Designing a minibinder against Cas5

An arginine on one strand of the target, the type I-B CRISPR-associated protein Cas5, draws both a salt bridge and backbone hydrogen bonds from the 66-residue starting binder. All structures and binding effects here are computed estimates that no experiment has checked.

Target sequence: MHVLKVVAEGLTTSFRYPHFMQQVHPSFPMPPPATLYGHLCSALGEWFDPAGVKVAYQFTYQGKARDLEHIVLAEPAGGKLGETRLPKVLEGNINPFEREIFFQPRLTLYVNRPEWAAMFRSPRYAVVLGRSQDLFTYTSVEVIQLERSERAYFGYTLLPYEMALQARRGMTVLMPRFLDYHRNRYPTFRRYFVVQEPVVLPPEEGPHFADTRHGSFWVDPTAPFYQGTPLGLMFLSFVGEED

Starting binder: GKYVVDLDKFSPVQLELKNGIDIVVDYDEDTKEYNIYIIDADDKQEHISLKDLDNKKLNEIVDKYQ

Structure prediction before any mutation:
Amino acid sequence: MHVLKVVAEGLTTSFRYPHFMQQVHPSFPMPPPATLYGHLCSALGEWFDPAGVKVAYQFTYQGKARDLEHIVLAEPAGGKLGETRLPKVLEGNINPFEREIFFQPRLTLYVNRPEWAAMFRSPRYAVVLGRSQDLFTYTSVEVIQLERSERAYFGYTLLPYEMALQARRGMTVLMPRFLDYHRNRYPTFRRYFVVQEPVVLPPEEGPHFADTRHGSFWVDPTAPFYQGTPLGLMFLSFVGEED
Amino acid sequence: GKYVVDLDKFSPVQLELKNGIDIVVDYDEDTKEYNIYIIDADDKQEHISLKDLDNKKLNEIVDKYQ
Repeated sequence: MHVLKVVAEGLTTSFRYPHFMQQVHPSFPMPPPATLYGHLCSALGEWFDPAGVKVAYQFTYQGKARDLEHIVLAEPAGGKLGETRLPKVLEGNINPFEREIFFQPRLTLYVNRPEWAAMFRSPRYAVVLGRSQDLFTYTSVEVIQLERSERAYFGYTLLPYEMALQARRGMTVLMPRFLDYHRNRYPTFRRYFVVQEPVVLPPEEGPHFADTRHGSFWVDPTAPFYQGTPLGLMFLSFVGEED
Repeated sequence: GKYVVDLDKFSPVQLELKNGIDIVVDYDEDTKEYNIYIIDADDKQEHISLKDLDNKKLNEIVDKYQ
């Protein structure tokens, strides 16, 4: 499969929820798919139909600052709630909002649109990712041939939630998959699995994971190897069902 | 228990329920409404829009999805 591979590098960035609110702005640990759609539109200089467009990406950085804004689950002042038979909502989790600022961020982005390469070599607007004030530069724009492999590593990437049990090392994050600009940026959320440190799949123990449609992984043979395995790519869609 | 959130300071807020449902509360400054997104365990999504939201109302909404 031929794909567009671009590398974008900047000085700083942060990934925020849609509809910026209040003085406190939570951020995501890596760019959500909705952010990548906006990035692609900016690079092309136009809106495009997201149907059939698929992306896989790595996001890395040289440094990270975390500014934790905790949502405190607390009893009212005075220490007592009224006597209610509320469900055990206390067993529900309130995730602290992490305000992460990334230093020297690098996005390695793969798109199933190799014909877009010329547009990425001459982007219509200043290249940004995350915050509009944080400029990036495309340091590489290539069309490459992906290969299939029965083993691959995944790191600094976003996987479908269904892969969480096999990957074992990462975190589940609810992210905006797509924003509908015709409906006041109406977000469609989906659960994803964020992998930071590289993991080789399938795992040595337990059921073999293979891409159930292909029995193997798409890999970038030009990327650095990890423990003798090529870099795996899990392509994500903006709309519709994931294949 | 109950969720106690400073909705004037924190937006969006994400609540993860034990039954696999997530609730996202987000205030839209343009419409001046709270948008509440309920995402079930299968990624199916519902939306509630309210002009006013406090912790009492938030917990009433949470109780409907327990």

That arginine is Arg191. Nearby, the binder's strands rest against target Leu174, Tyr186 and Phe189. Each trial is compared with the running best, initially the starting binder, and every substitution is in the binder.

Trial 1. Q: Val5 grazes target Ile94, while helical Asp63 has no lasting contact. What does Val5→Tyr + Asp63→Tyr do? A: The pair is predicted to be damaging. The binder repositions, with Tyr63 against target Leu86 and Pro87 and Tyr5 brushing Val89 and Leu90. These added contacts do not explain the setback.

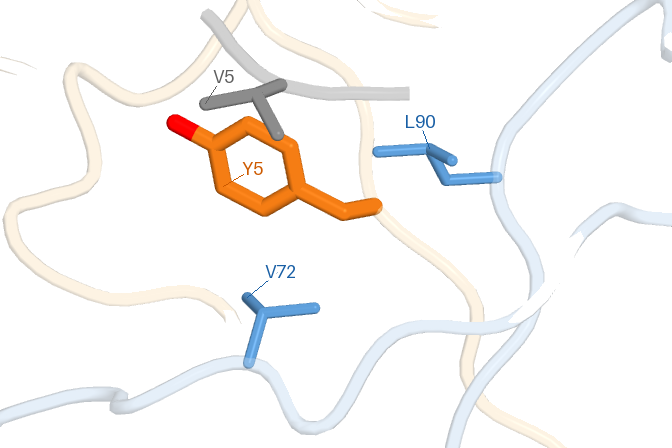
Val5→Tyr in an overlay with target Val72 and Leu90, with the old side chain gray, the new one orange and target residues blue. Dashes in these pictures mark polar contacts in a single prediction; only those that persist from model to model count as bonds in the text.

Trial 2. Q: Loop residue Lys2 brushes target Leu90, and Asp8 makes no stable contact. How does Lys2→Ile + Asp8→Val fare? A: It is predicted to be damaging, and the binder cannot be placed reliably. Replacing exposed charges with hydrophobic groups may be unfavorable, though neither substitution is tested alone.

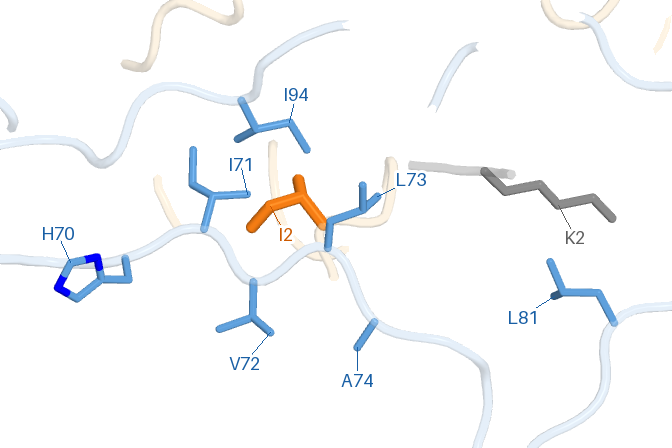
Lys2→Ile in an overlay with target residues including Val72, Leu73 and Ile94.

Trial 3. Q: Gln14, on the first strand, lies against target Leu174, while helical Val62 has no regular partner. What follows from Gln14→Trp + Val62→Met? A: Severe damage is predicted, with no dependable binding arrangement. Tryptophan may be too bulky here, or methionine may disturb the binder's own core.

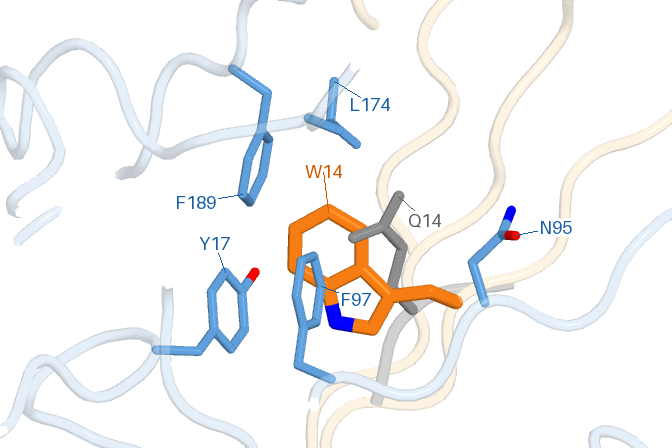
Gln14→Trp with target Tyr17, Asn95, Phe97, Leu174 and Phe189.

Trial 4. Q: What about Gln14→His alone, at the same contact with target Leu174? A: This is predicted to be tolerated, leaving the running best unchanged. His14 retains Leu174 and forms a backbone hydrogen bond with target Asn95. Being polar and moderately sized, histidine probably fills much the same role as glutamine.

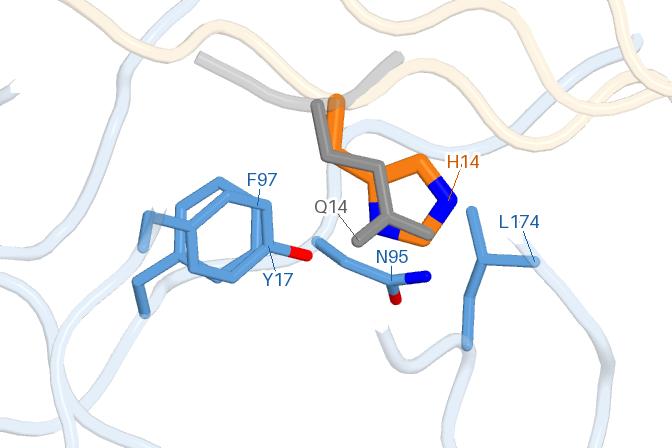
Gln14→His with target Tyr17, Asn95, Phe97 and Leu174.

Trial 5. Q: Loop residue Glu29 skims target Phe20, Met21 and Gln22, and Asp43, on the fourth strand, forms salt bridges with Arg190 and Arg191. What comes of Glu29→Pro + Asp43→Gln? A: The pair is predicted to be advantageous and becomes the running best. In an adjusted position, Pro29 meets target Met21, while Gln43 lies along both arginines and hydrogen-bonds to the Arg191 backbone. Proline may stiffen the loop, and glutamine's amide can donate a hydrogen bond where aspartate's carboxylate cannot. The credit cannot be divided between them.

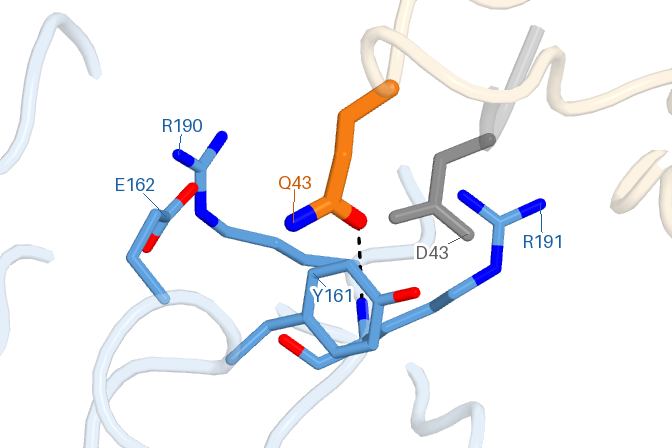
Asp43→Gln with target Tyr161, Glu162, Arg190 and Arg191.

Trial 6. Q: Lys18 sits in a loop without a persistent target contact. What is the effect of Lys18→Phe? A: It is predicted to be severely damaging, and the binder's placement becomes uncertain. No lost lysine contact explains this, but the loop may need a flexible, water-friendly side chain.

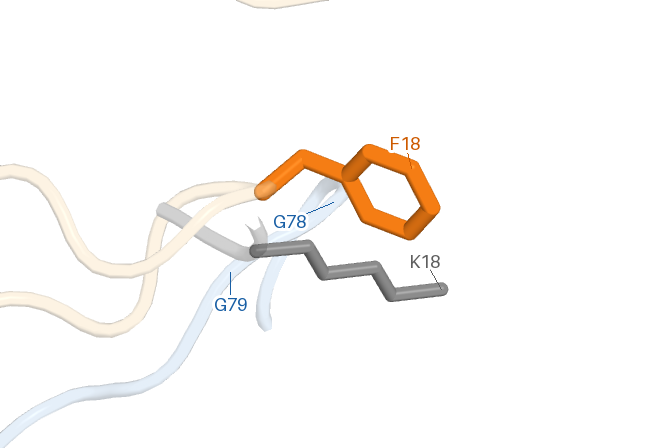
Lys18→Phe in an overlay with target Gly78 and Gly79.

Trial 7. Q: Pro29 touches target Met21. Ile39, on the third strand, covers target Leu174 and Phe189, and its backbone bonds to Arg191. How does Pro29→Ala + Ile39→Ala turn out? A: The prediction is severe damage, with no credible placement. Alanine probably leaves the hydrophobic patch under position 39 uncovered, although losing proline may contribute.

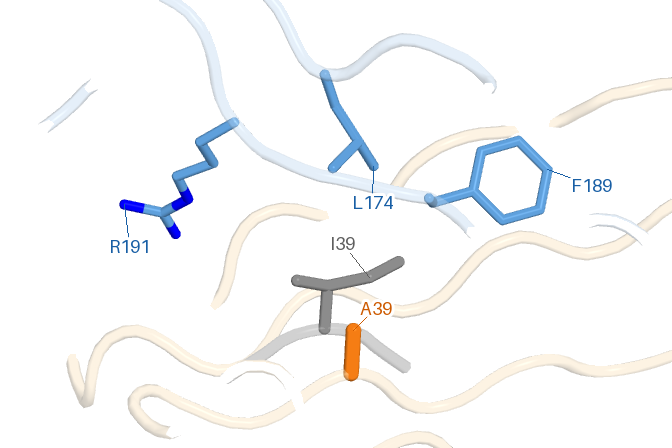
Ile39→Ala with target Leu174, Phe189 and Arg191.

Trial 8. Q: Loop residue Ser11 rests against target Gln22. What happens with Ser11→Tyr? A: The substitution is predicted to be tolerated and is not carried forward. The binder moves, Tyr11 only skims target Val24 and Pro26, and contacts with target His19 and Met21 disappear. The ring seems to find room but little to grip.

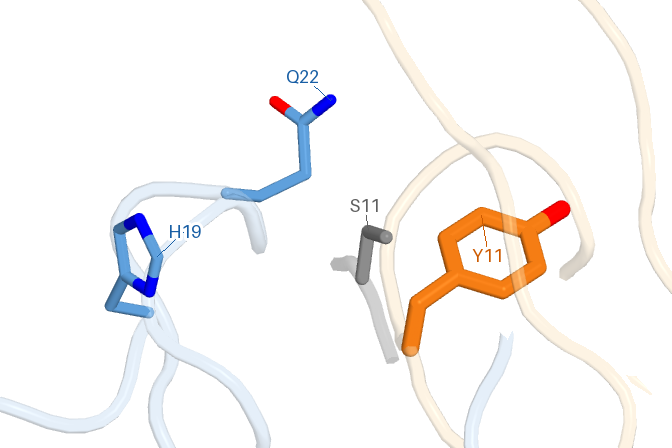
Ser11→Tyr with target His19 and Gln22.

Trial 9. Q: Tyr37, on the third strand, spans target Tyr186, Pro187 and Phe189. What does Tyr37→Val bring? A: On its own, it is predicted to be severely damaging. Val37 reaches only Phe189, and binder Gln45 loses its hydrogen bond to the Pro187 backbone. A short, branched side chain apparently cannot cover this broad patch, and new contacts elsewhere do not compensate.

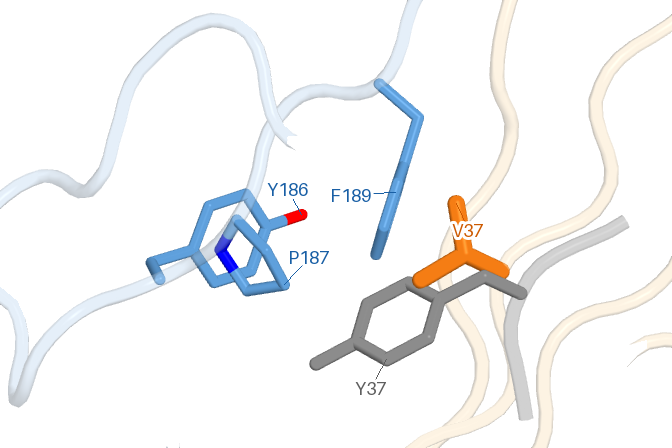
Tyr37→Val with target Tyr186, Pro187 and Phe189.

Trial 10. Q: The backbone of loop residue Lys9 bonds to target Gln22, and Tyr37 still covers its patch. What about Lys9→Arg + Tyr37→Ile? A: This too is predicted to be severely damaging, and no trustworthy arrangement emerges. Given the valine result, losing the ring is the likelier cause, though arginine is not tested separately.

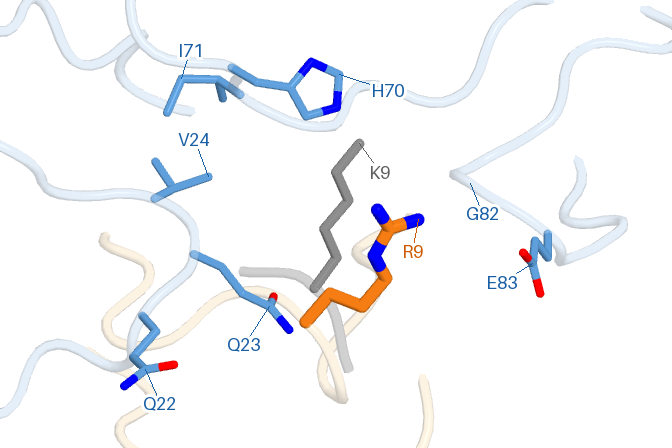
Lys9→Arg with target residues including Gln22, Gln23 and Val24.

Trial 11. Q: Gln14 and Ile39 both touch target Leu174, and Ile39 also meets Phe189 and Arg191. How does Gln14→Arg + Ile39→Val compare? A: The combination is predicted to be damaging. Both new residues keep Leu174, and Val39 retains the backbone bond to Arg191 but no longer reaches Phe189. That gap may explain the result, as may the added positive charge.

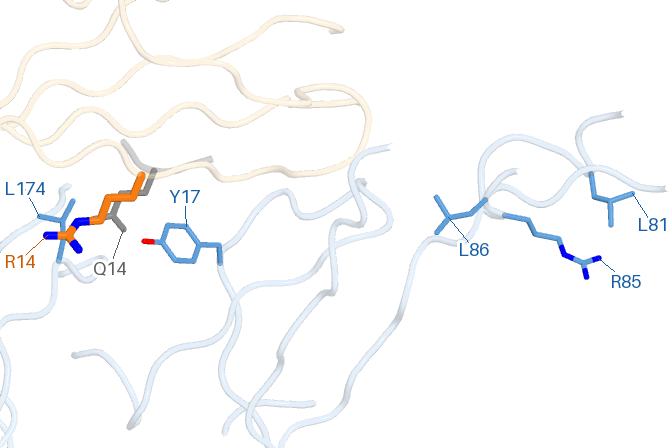
Gln14→Arg with target residues including Tyr17 and Leu174.

Trial 12. Q: In the running best, Glu16 on the first strand has no lasting target contact. What does Glu16→Ser do? A: It is predicted to be advantageous, giving a new running best. The binder resettles, and Ser16 pairs backbone to backbone with target Asn93 and hydrogen-bonds to Asn95, links that Glu16 had in the starting design. Binder Tyr3 and Gln45 gain bonds to target Gly92 and Tyr186, although some other contacts lapse. A small, neutral side chain probably lets the strand lie closer.

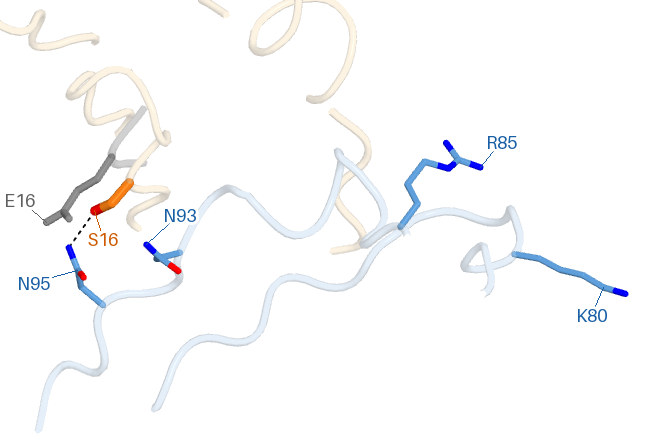
Glu16→Ser with target Lys80, Arg85, Asn93 and Asn95.

Trial 13. Q: Loop residue Pro12 contacts target Pro26, and Tyr37 lies across Tyr186, Pro187 and Phe189. What results from Pro12→Tyr + Tyr37→His? A: Damage is predicted. As the binder shifts, Tyr12 extends its reach to target Tyr17 and Phe20, but His37 misses Pro187, and binder Gln45 loses its bonds to Tyr186 and Pro187. The smaller ring may only partly replace tyrosine, although the loop change could also be responsible.

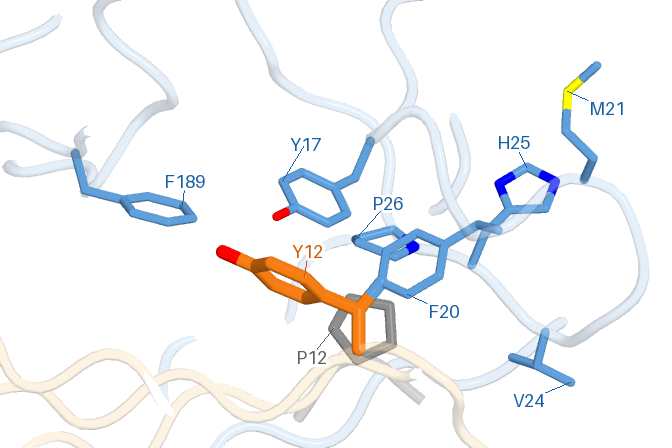
Pro12→Tyr with target residues including Tyr17, Phe20 and Pro26.

Trial 14. Q: Ala41, in a loop, makes glancing contact with target Arg191. What is the effect of Ala41→Pro? A: Proline is predicted to be tolerated, and the running best stands. Pro41 touches Arg191 just as lightly, while a shift costs binder Tyr3 its bond to target Gly92. This side chain seems peripheral to the interface.

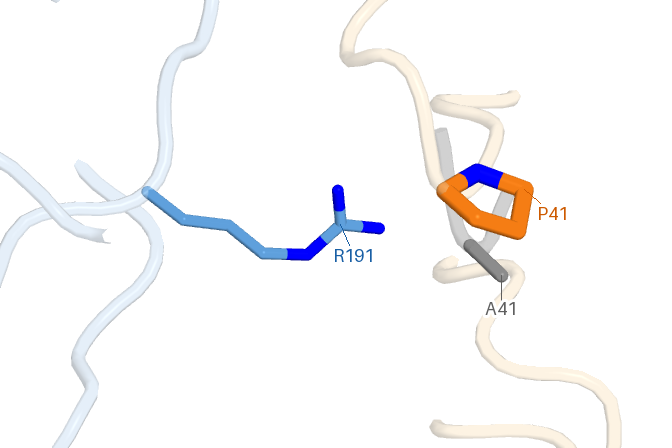
Ala41→Pro with target Arg191.

Trial 15. Q: Tyr3 hydrogen-bonds to the backbone of target Gly92, and Lys18 now lies against Glu91. How does Tyr3→Met + Lys18→Tyr fare? A: The pair is predicted to be severely damaging. The binder moves, and neither new residue keeps a stable contact. The result echoes phenylalanine at position 18, suggesting that aromatic rings suit this loop poorly, but losing Tyr3 may also matter.

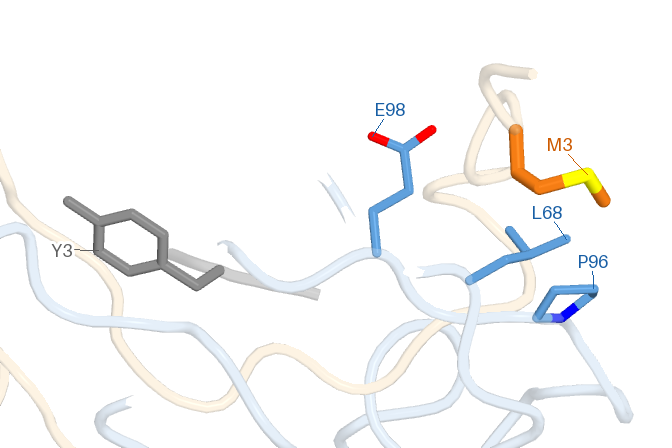
Tyr3→Met in an overlay with target Leu68, Pro96 and Glu98.

Trial 16. Q: On the second strand, Ile21 grazes target Arg191 and Asp26 grazes target Met21. What follows from Ile21→Ala + Asp26→Met? A: Together they are predicted to be advantageous and become the running best. Met26 settles against target Phe20, binder Ser11 regains Gln22, and Ala21 remains marginal. A flexible, nonpolar side chain plausibly suits the phenyl ring better than a carboxylate, though alanine's share is unknown.

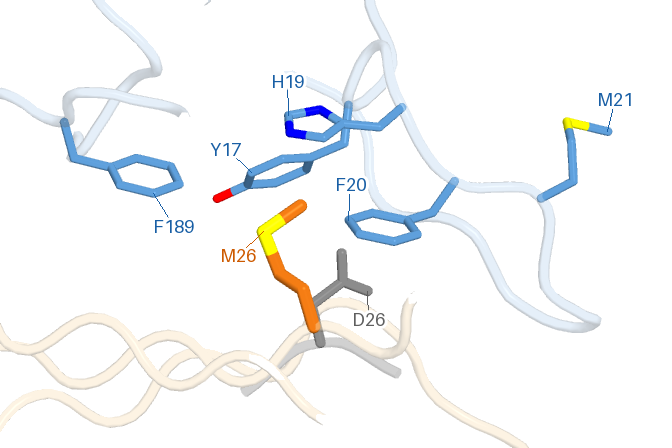
Asp26→Met with target residues including His19, Phe20 and Met21.

Trial 17. Q: Asp22, on the second strand, touches target Leu174 and forms a salt bridge with Arg191, while helical Asn59 has no regular partner. What does Asp22→Trp + Asn59→Trp do? A: It is predicted to be severely damaging. Trp22 touches both target residues but cannot form the salt bridge, binder Ile39 loses Leu174 and Arg191, and Trp59 finds no lasting contact. Lost charge and crowding at position 22 are likely causes, though neither substitution is isolated.

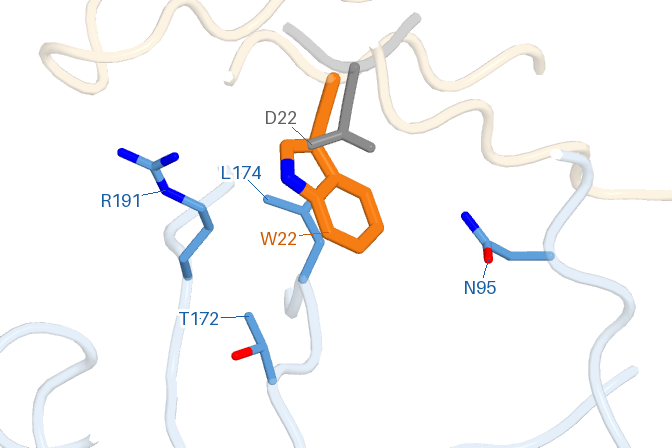
Asp22→Trp with target Asn95, Thr172, Leu174 and Arg191.

The best design overall comes from trial 16 and carries Glu16→Ser + Ile21→Ala + Asp26→Met + Glu29→Pro + Asp43→Gln. It is predicted to be far better than the start, with a confidently modeled interface.

Final binder: GKYVVDLDKFSPVQLSLKNGADIVVMYDPDTKEYNIYIIDADQKQEHISLKDLDNKKLNEIVDKYQ

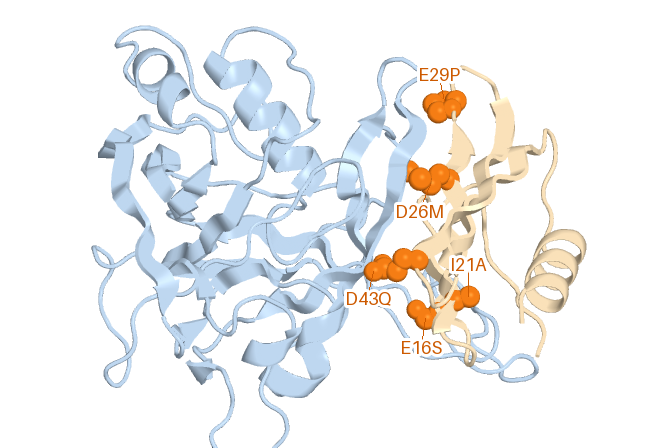
The whole final complex, with the target pale blue, the binder pale orange and side chains that differ from the start as orange spheres.

Against Cas5, the predictions favor a binder that covers the hydrophobic patch and offers polar partners around it. Binder position 37 is best served by a broad ring, tyrosine, over target Tyr186, Pro187 and Phe189, with Gln45 hydrogen-bonding alongside. Position 39 appears to need isoleucine's reach to span target Leu174 and Phe189. Target Arg191 is held by binder Asp22, Gln43 and the backbones of Gly20, Ile39 and Asp40.

At the edges, the models favor a small polar residue at binder position 16 beside target Asn93 and Asn95, and accept glutamine or histidine at 14. Met26 and Pro29 end up against target Phe20, although each arrived with another substitution. The predictions argue most clearly against shrinking Tyr37 or placing an aromatic ring at 18. Paired trials also caution against shortening Ile39 or putting tryptophan at 14 or 22.